# Fitting a nanobody around an exposed tyrosine on TsaB

An exposed tyrosine asks for a greasy surface against its ring and a polar partner for its hydroxyl. On this target, Y107 posed that problem in a loop that also carried the acidic D109, with a polar helix and a strand nearby. The target was TsaB, the dimerization subunit of the tRNA threonylcarbamoyltransferase complex, from Mycoplasmatota. All structures and binding outcomes described here were computed, not measured.

Target sequence: MRKLCLFIDTCLDKINLAIFDNEKEELYNYTSIEINKNLVDIVVERIDDFLKQSKVKKKAIKKLYITVGPGSFSGVRVGTNIAKTWKTVDPSVEVYTISTLKIQVPYGDGISCLDAKSNKQFVSIYRGNVGNIKIVDHEEYENMCKKNTDLSLFKNFANVDIFENLINNISNFELTEIEDIKPIYLKDPL

Starting nanobody: QVQLVESGGGLVQAGGSLRLSCVVSGSISDIAAMGWYRQAPGKQRELVAAIFRKGRTYYVDSVKGRFTISKDNAKKTVYLQMNSLKPEDTADYFCNLEEKGPPYRSVWGQGTQVTVSS

Modelled complex:
Amino acid sequence: MRKLCLFIDTCLDKINLAIFDNEKEELYNYTSIEINKNLVDIVVERIDDFLKQSKVKKKAIKKLYITVGPGSFSGVRVGTNIAKTWKTVDPSVEVYTISTLKIQVPYGDGISCLDAKSNKQFVSIYRGNVGNIKIVDHEEYENMCKKNTDLSLFKNFANVDIFENLINNISNFELTEIEDIKPIYLKDPL
Amino acid sequence: QVQLVESGGGLVQAGGSLRLSCVVSGSISDIAAMGWYRQAPGKQRELVAAIFRKGRTYYVDSVKGRFTISKDNAKKTVYLQMNSLKPEDTADYFCNLEEKGPPYRSVWGQGTQVTVSS
Repeated sequence: MRKLCLFIDTCLDKINLAIFDNEKEELYNYTSIEINKNLVDIVVERIDDFLKQSKVKKKAIKKLYITVGPGSFSGVRVGTNIAKTWKTVDPSVEVYTISTLKIQVPYGDGISCLDAKSNKQFVSIYRGNVGNIKIVDHEEYENMCKKNTDLSLFKNFANVDIFENLINNISNFELTEIEDIKPIYLKDPL
Repeated sequence: QVQLVESGGGLVQAGGSLRLSCVVSGSISDIAAMGWYRQAPGKQRELVAAIFRKGRTYYVDSVKGRFTISKDNAKKTVYLQMNSLKPEDTADYFCNLEEKGPPYRSVWGQGTQVTVSS
């Protein structure tokens, strides 16, 4: 029986889904779905459609890989709630989590940045796979870049592919117990 | 302790080729991946290519089809074959090693200069 992993990202501007093999590091299928209506109303149907089109039964999915934010306020909640519900119904399922800022980095060290509301940015500096997520304004972001010219910049998933980055970051996801599956909120989620 | 030493840089005309080498020495427990970065004066360092433990490779778009990363485990060496070089490829090239954690550790070489003249 083939052991399949399902990747779910609802934290960004699209619903990003993939089916892959985490041991062979092979991407079997993927899709990006526009969020043109209420995310809560469409997400479950879109996941079910994706599994059906991929000829994969829901019960065959034993490993969920999800992003937990930062990102859109509703998006971070939807993704974590789907994973919690899935694990509650099928306790044999393992949930692996990663931040959106970490998955944006395809390899190694870097400064990872995502636009936030009110002209601010979510930022993390990664050195040795360790980061600390902050909300900063434009001036502070520029200063961080100037102080860290030895680090590559990754912003708003420009020139990177989230599905390629998923495969490159498999080992950087964390196995997460159900009580710890939580959205990444900063002090004032906007 | 682990050291990375790059070599193979130099001056080359546009359209030419260079092969960079990065030799790993010292005691290391578990390598997750190795990569090449480059940095031009006054610019941010940028990732160029990476090779993972199982041989899978990654390339930034600007070098896809022109550059090839490879490794020789017996020689503890990672290579960057650079073809169809352009003046914008001029930079210091740095080798990087990511140790599989915990603890996660990143090790850098000293760099080798590549200059591409028009």

Numbering runs sequentially along each chain, not by an antibody scheme. At the start, the binder's CDRs and framework surrounded target Y107, while CDR2 also reached the helix and the framework met target residues 145–153.

## R56I

R56I in CDR2 brought a large loss in predicted binding. The arginine had formed a salt bridge with target E25 and both packed against and hydrogen-bonded to I167 and N168. Isoleucine has neither the reach nor the polar groups for that job, which probably explains why no reliable complex emerged. The starting design remained the current lead.

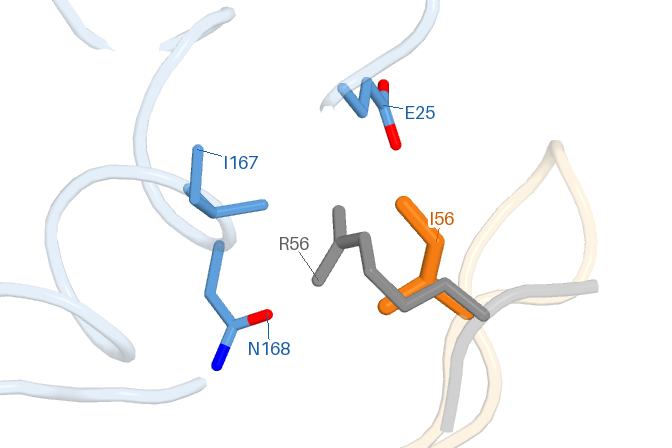
R56I laid onto the earlier pose near target E25, I167 and N168, with the old side chain gray, the new one orange and target residues blue. Only one of the repeated predictions is pictured each time, with dashes for its possible hydrogen bonds; a bond that most other predictions lack is treated as absent in the text.

## E99D

The model suggested that E99D in CDR3 raised affinity, and this design became the current lead. Neither acid touched the target consistently. Elsewhere, binder K100 gained a hydrogen bond to target N172 and binder Y104 settled against target G128, while binder S106 lost its bond to target D109. The shorter side chain may have acted indirectly, by adjusting the loop.

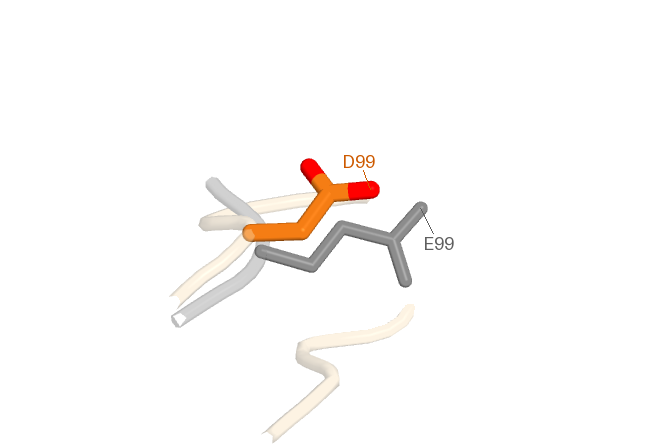
E99D, with no target residue close enough to be drawn.

## E98L

The predicted verdict on E98L was weaker binding, so it was dropped. The CDR3 glutamate had packed on target Y107 and G108, uncomfortably near the like charge of D109. Leucine kept the packing and removed the repulsion, but offered that carboxylate no polar partner, and binder K100 lost its bond to target N172. Removing the charge was apparently not enough.

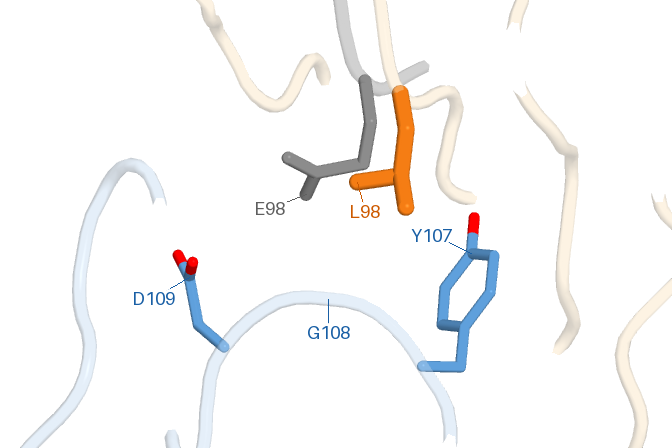
E98L beside target Y107, G108 and D109.

## Y58F

With Y58F in CDR2, the binder was expected to hold about as tightly as the current lead, which stayed in place. Both rings packed on target P106 and E164, suggesting that the hydroxyl contributed little. A new hydrogen bond from binder K100 to target S171 brought no clear benefit.

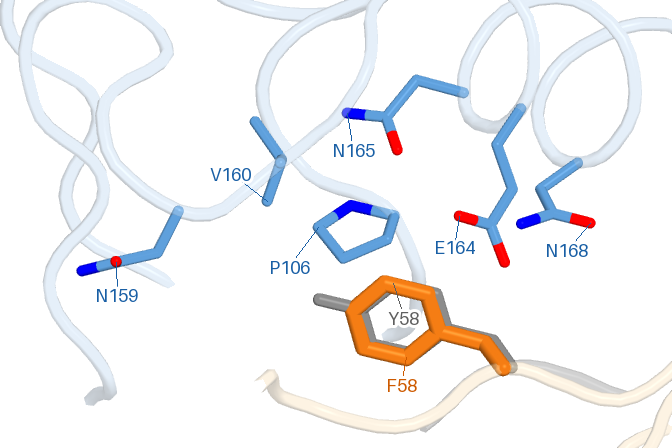
Y58F among target residues including P106, E164 and N168.

## E98Q

E98Q produced a gain in computed binding and became the current lead, retaining D99. Glutamine preserved the packing on target Y107 and G108 and replaced the repulsion with a hydrogen bond to D109. Binder Y37 gained bonds to the backbone of target Y107 and D109, and binder L47 packed on target P106, although the K100 bond to target N172 disappeared. Since leucine had lost that bond too, the likely advantage was a neutral side chain that could also donate a hydrogen bond.

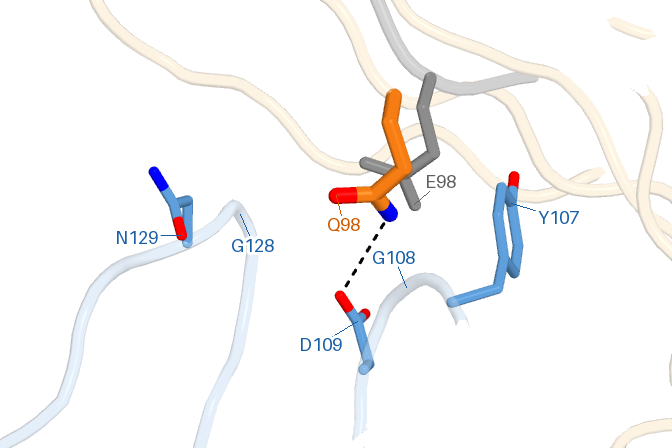
E98Q near target Y107, G108, D109, G128 and N129.

## A32V

The model left affinity about where it was after A32V in CDR1. Alanine had made no persistent contact, and valine only grazed target S171, probably too lightly to matter. The substitution was not kept.

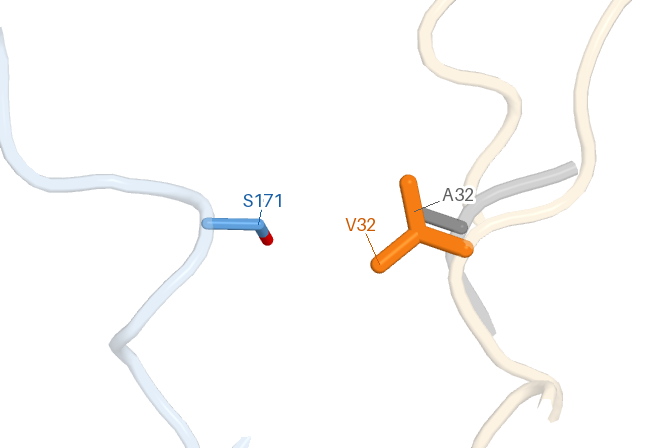
A32V beside target S171.

## G35Y + F52L + Y104P

Predicted binding worsened sharply with G35Y + F52L + Y104P, and the set was discarded. In the current lead, the backbone of binder G35 bonded to target Y107, F52 packed on target Y107 and N168, and Y104 lay against target G128 and N129. The variant had no dependable pose. Crowding at 35, a lost ring at 52 and a constrained CDR3 were all plausible causes, but could not be separated.

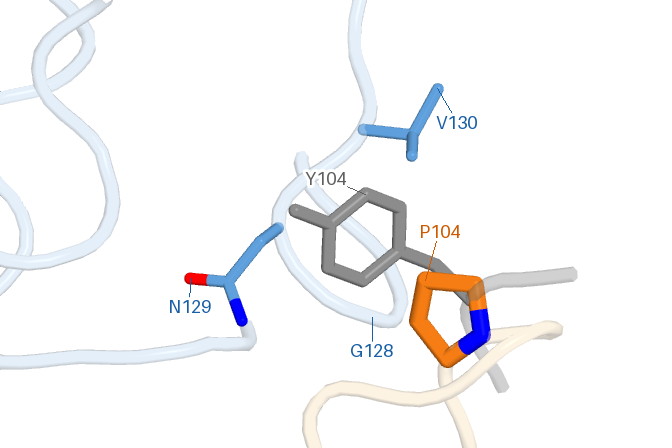
Y104P near target G128, N129 and V130.

## M34L + F52R + L97F

The design carrying M34L + F52R + L97F was expected to bind far more loosely and was not kept. Binder L34 made a backbone hydrogen bond to target Y107, which methionine had only brushed, and position 97 remained marginal. R52 packed on target N168 and bonded to its backbone, but gave up the phenylalanine's contact with Y107. Binder Y37, L47 and Y58 also lost contacts. Uncovering the target tyrosine may have hurt, though no substitution was isolated.

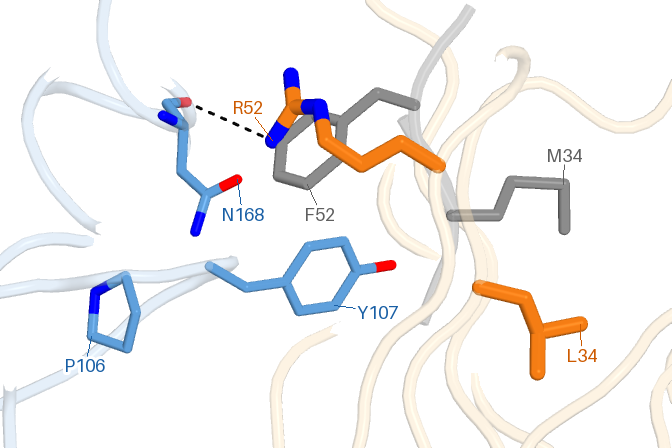
F52R and M34L near target P106, Y107 and N168.

## R56T

R56T led to a loss in modelled binding, leaving the current lead unchanged. Threonine kept the hydrogen bond to target N168 but lost the arginine's packing on I167 and N168. Binder K54 now touched target E25, while the bonds from binder Y37 to target Y107 and from binder Q98 to target D109 vanished. Together with R56I, this suggested that the position needed length as well as polarity.

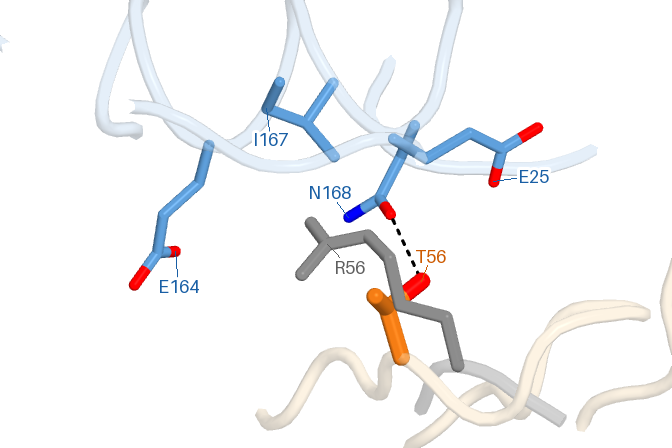
R56T near target E25, E164, I167 and N168.

## N96Y

The model suggested far lower affinity for N96Y in CDR3, and it was dropped. Asparagine had packed on target Y107 and hydrogen-bonded to it through both backbone and side chain. Tyrosine spread across target Y107, G108 and D109 and bonded to D109, but the bonds to Y107 were gone. Binder Q98 also lost its hold on target G108 and D109, so the ring seemed to have displaced a useful neighbor.

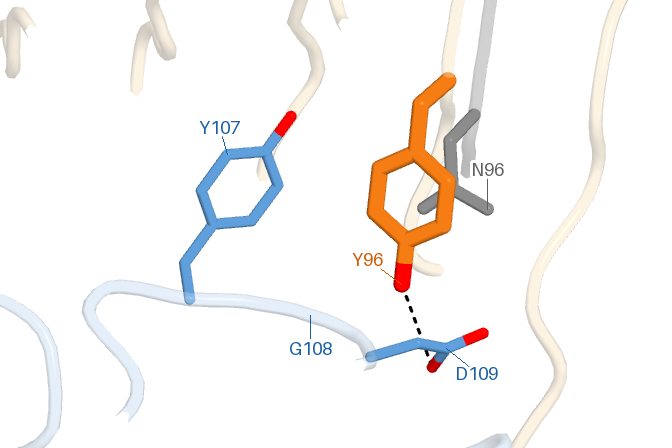
N96Y against target Y107, G108 and D109.

## A33W

For A33W in CDR1, the computed verdict was much weaker binding, and the current lead stood. Alanine had fitted against target Y107, whereas tryptophan packed on P106 in a shifted pose. Binder G35 and Y37 lost their grip on target Y107, and new contacts, including a salt bridge from binder K100 to target E25, did not compensate. The indole was probably too large for the original arrangement.

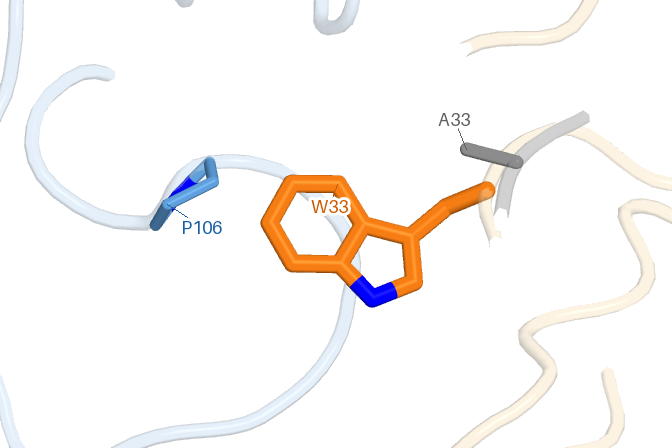
A33W near target P106, with the old binder laid onto the new pose.

## F52T + Y58K + L97T

F52T + Y58K + L97T was predicted to bind much more loosely and was set aside. It removed the binder rings that had covered target Y107 and N168 (F52) and P106 and E164 (Y58), along with a leucine that scarcely reached Y107. No credible pose remained. Lost aromatic packing was a reasonable explanation, but the blame could not be assigned to any single substitution.

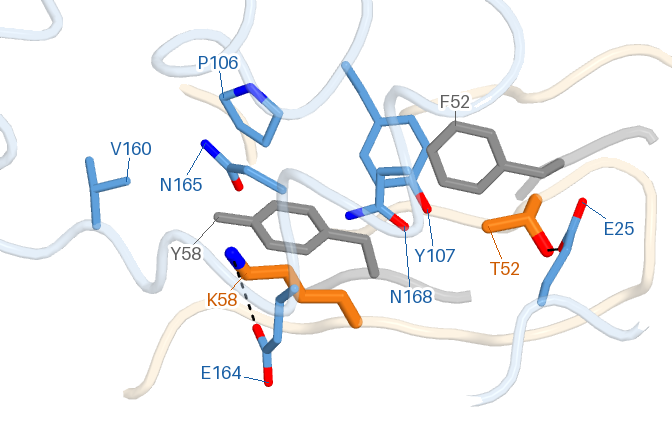
Y58K and F52T near target residues including P106, Y107, E164 and N168.

## L97I

L97I in CDR3 made no real difference to predicted binding and was not adopted. Both isomers only skimmed target Y107. Binder R56 exchanged its hydrogen bond to target N168 for one to the backbone of E25, apparently an even trade.

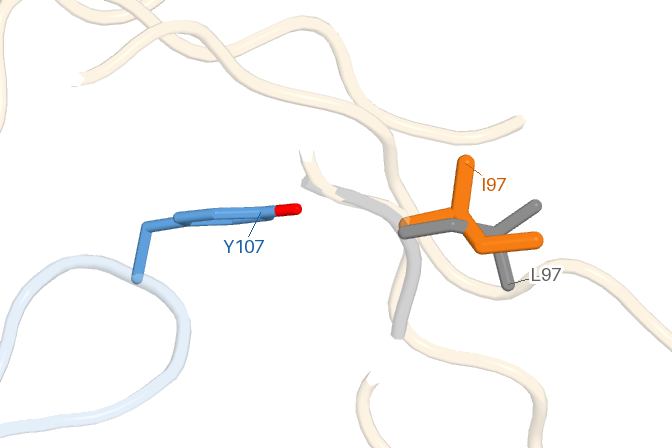
L97I beside target Y107.

## I28V + A33G + Y104W

The model put affinity higher with I28V + A33G + Y104W, and all three joined D99 and Q98 in the current lead. Binder position 28 had no lasting target contact before or after. G33 replaced alanine's packing on target Y107 with a backbone hydrogen bond, while W104 covered target G128 and N129 as tyrosine had. A closer backbone approach or a broader ring might have helped, but the gain belonged to the set.

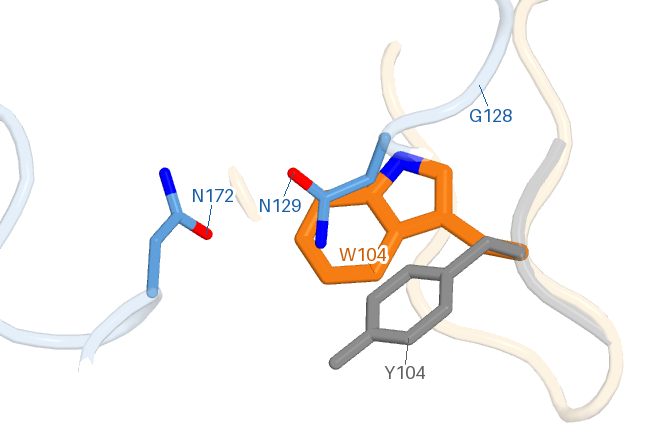
Y104W near target G128, N129 and N172.

## W104Q

Predicted binding held roughly steady with W104Q, so tryptophan stayed. Glutamine lost the packing on target G128 but still touched N129 and added a hydrogen bond to it, while binder K100 bonded to the backbone of target S171. Polar contacts could apparently stand in for the large ring here.

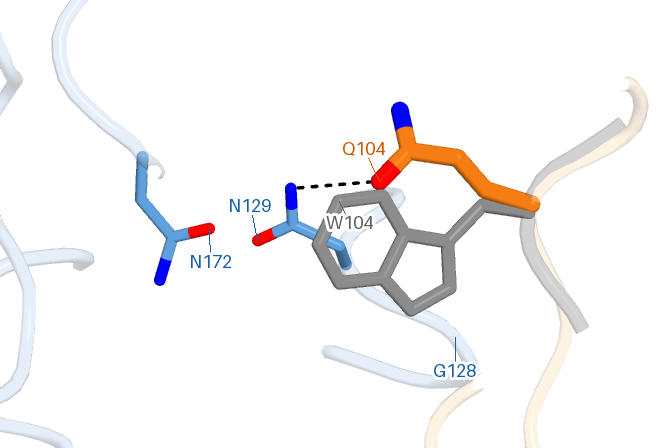
W104Q near target G128, N129 and N172.

## A50G

With A50G in CDR2, the binder was expected to hold about as well as the current lead, and the substitution was not kept. Losing the methyl group left only a faint contact with target Y107, and binder W108 lost its hydrogen bond to target D109. The contacts did not explain why these losses cost so little.

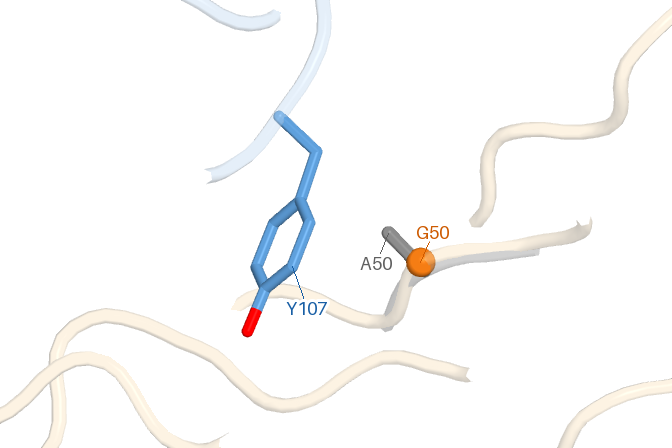
A50G beside target Y107.

## What this target wants from a binder

The best design carried I28V + A33G + E98Q + E99D + Y104W. Its predicted binding was far better than that of the starting nanobody, and its interface was modelled with confidence.

Final sequence: QVQLVESGGGLVQAGGSLRLSCVVSGSVSDIAGMGWYRQAPGKQRELVAAIFRKGRTYYVDSVKGRFTISKDNAKKTVYLQMNSLKPEDTADYFCNLQDKGPPWRSVWGQGTQVTVSS

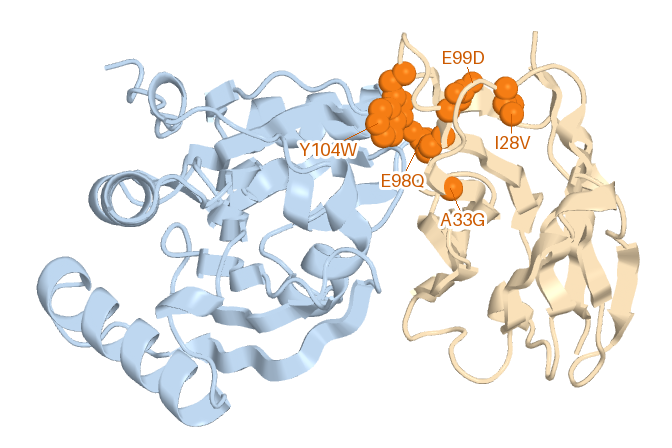
The whole final complex, with the target pale blue, the binder pale orange and side chains that differ from the start as orange spheres.

The predictions favored a close-fitting pocket around target Y107. Binder G33, G35, Y37 and N96 supplied hydrogen bonds, while L47 and F52 helped cover the ring. A small residue at 33 and a compact polar one at 96 suited this pocket. Beside target D109, a neutral hydrogen-bond donor at binder 98 did better than an acid or a hydrocarbon, and aspartate was preferred to glutamate at 99, probably for indirect reasons.

Toward the target helix and E25, the predictions favored the long, positive arginine at binder 56, and either ring tried at 58 served. Framework Q39, Q44 and R45 anchored the binder to target residues 145–153, largely through the target's backbone, although they were never varied. Binder positions 32, 50, 97 and 104 tolerated the single substitutions tried.

The changes to avoid, on these predictions, were bulky rings at binder 33 or 96 and short, branched residues at 56. Every design that replaced F52 also fared much worse, though always alongside other substitutions, so keeping that ring was prudent rather than shown to be necessary.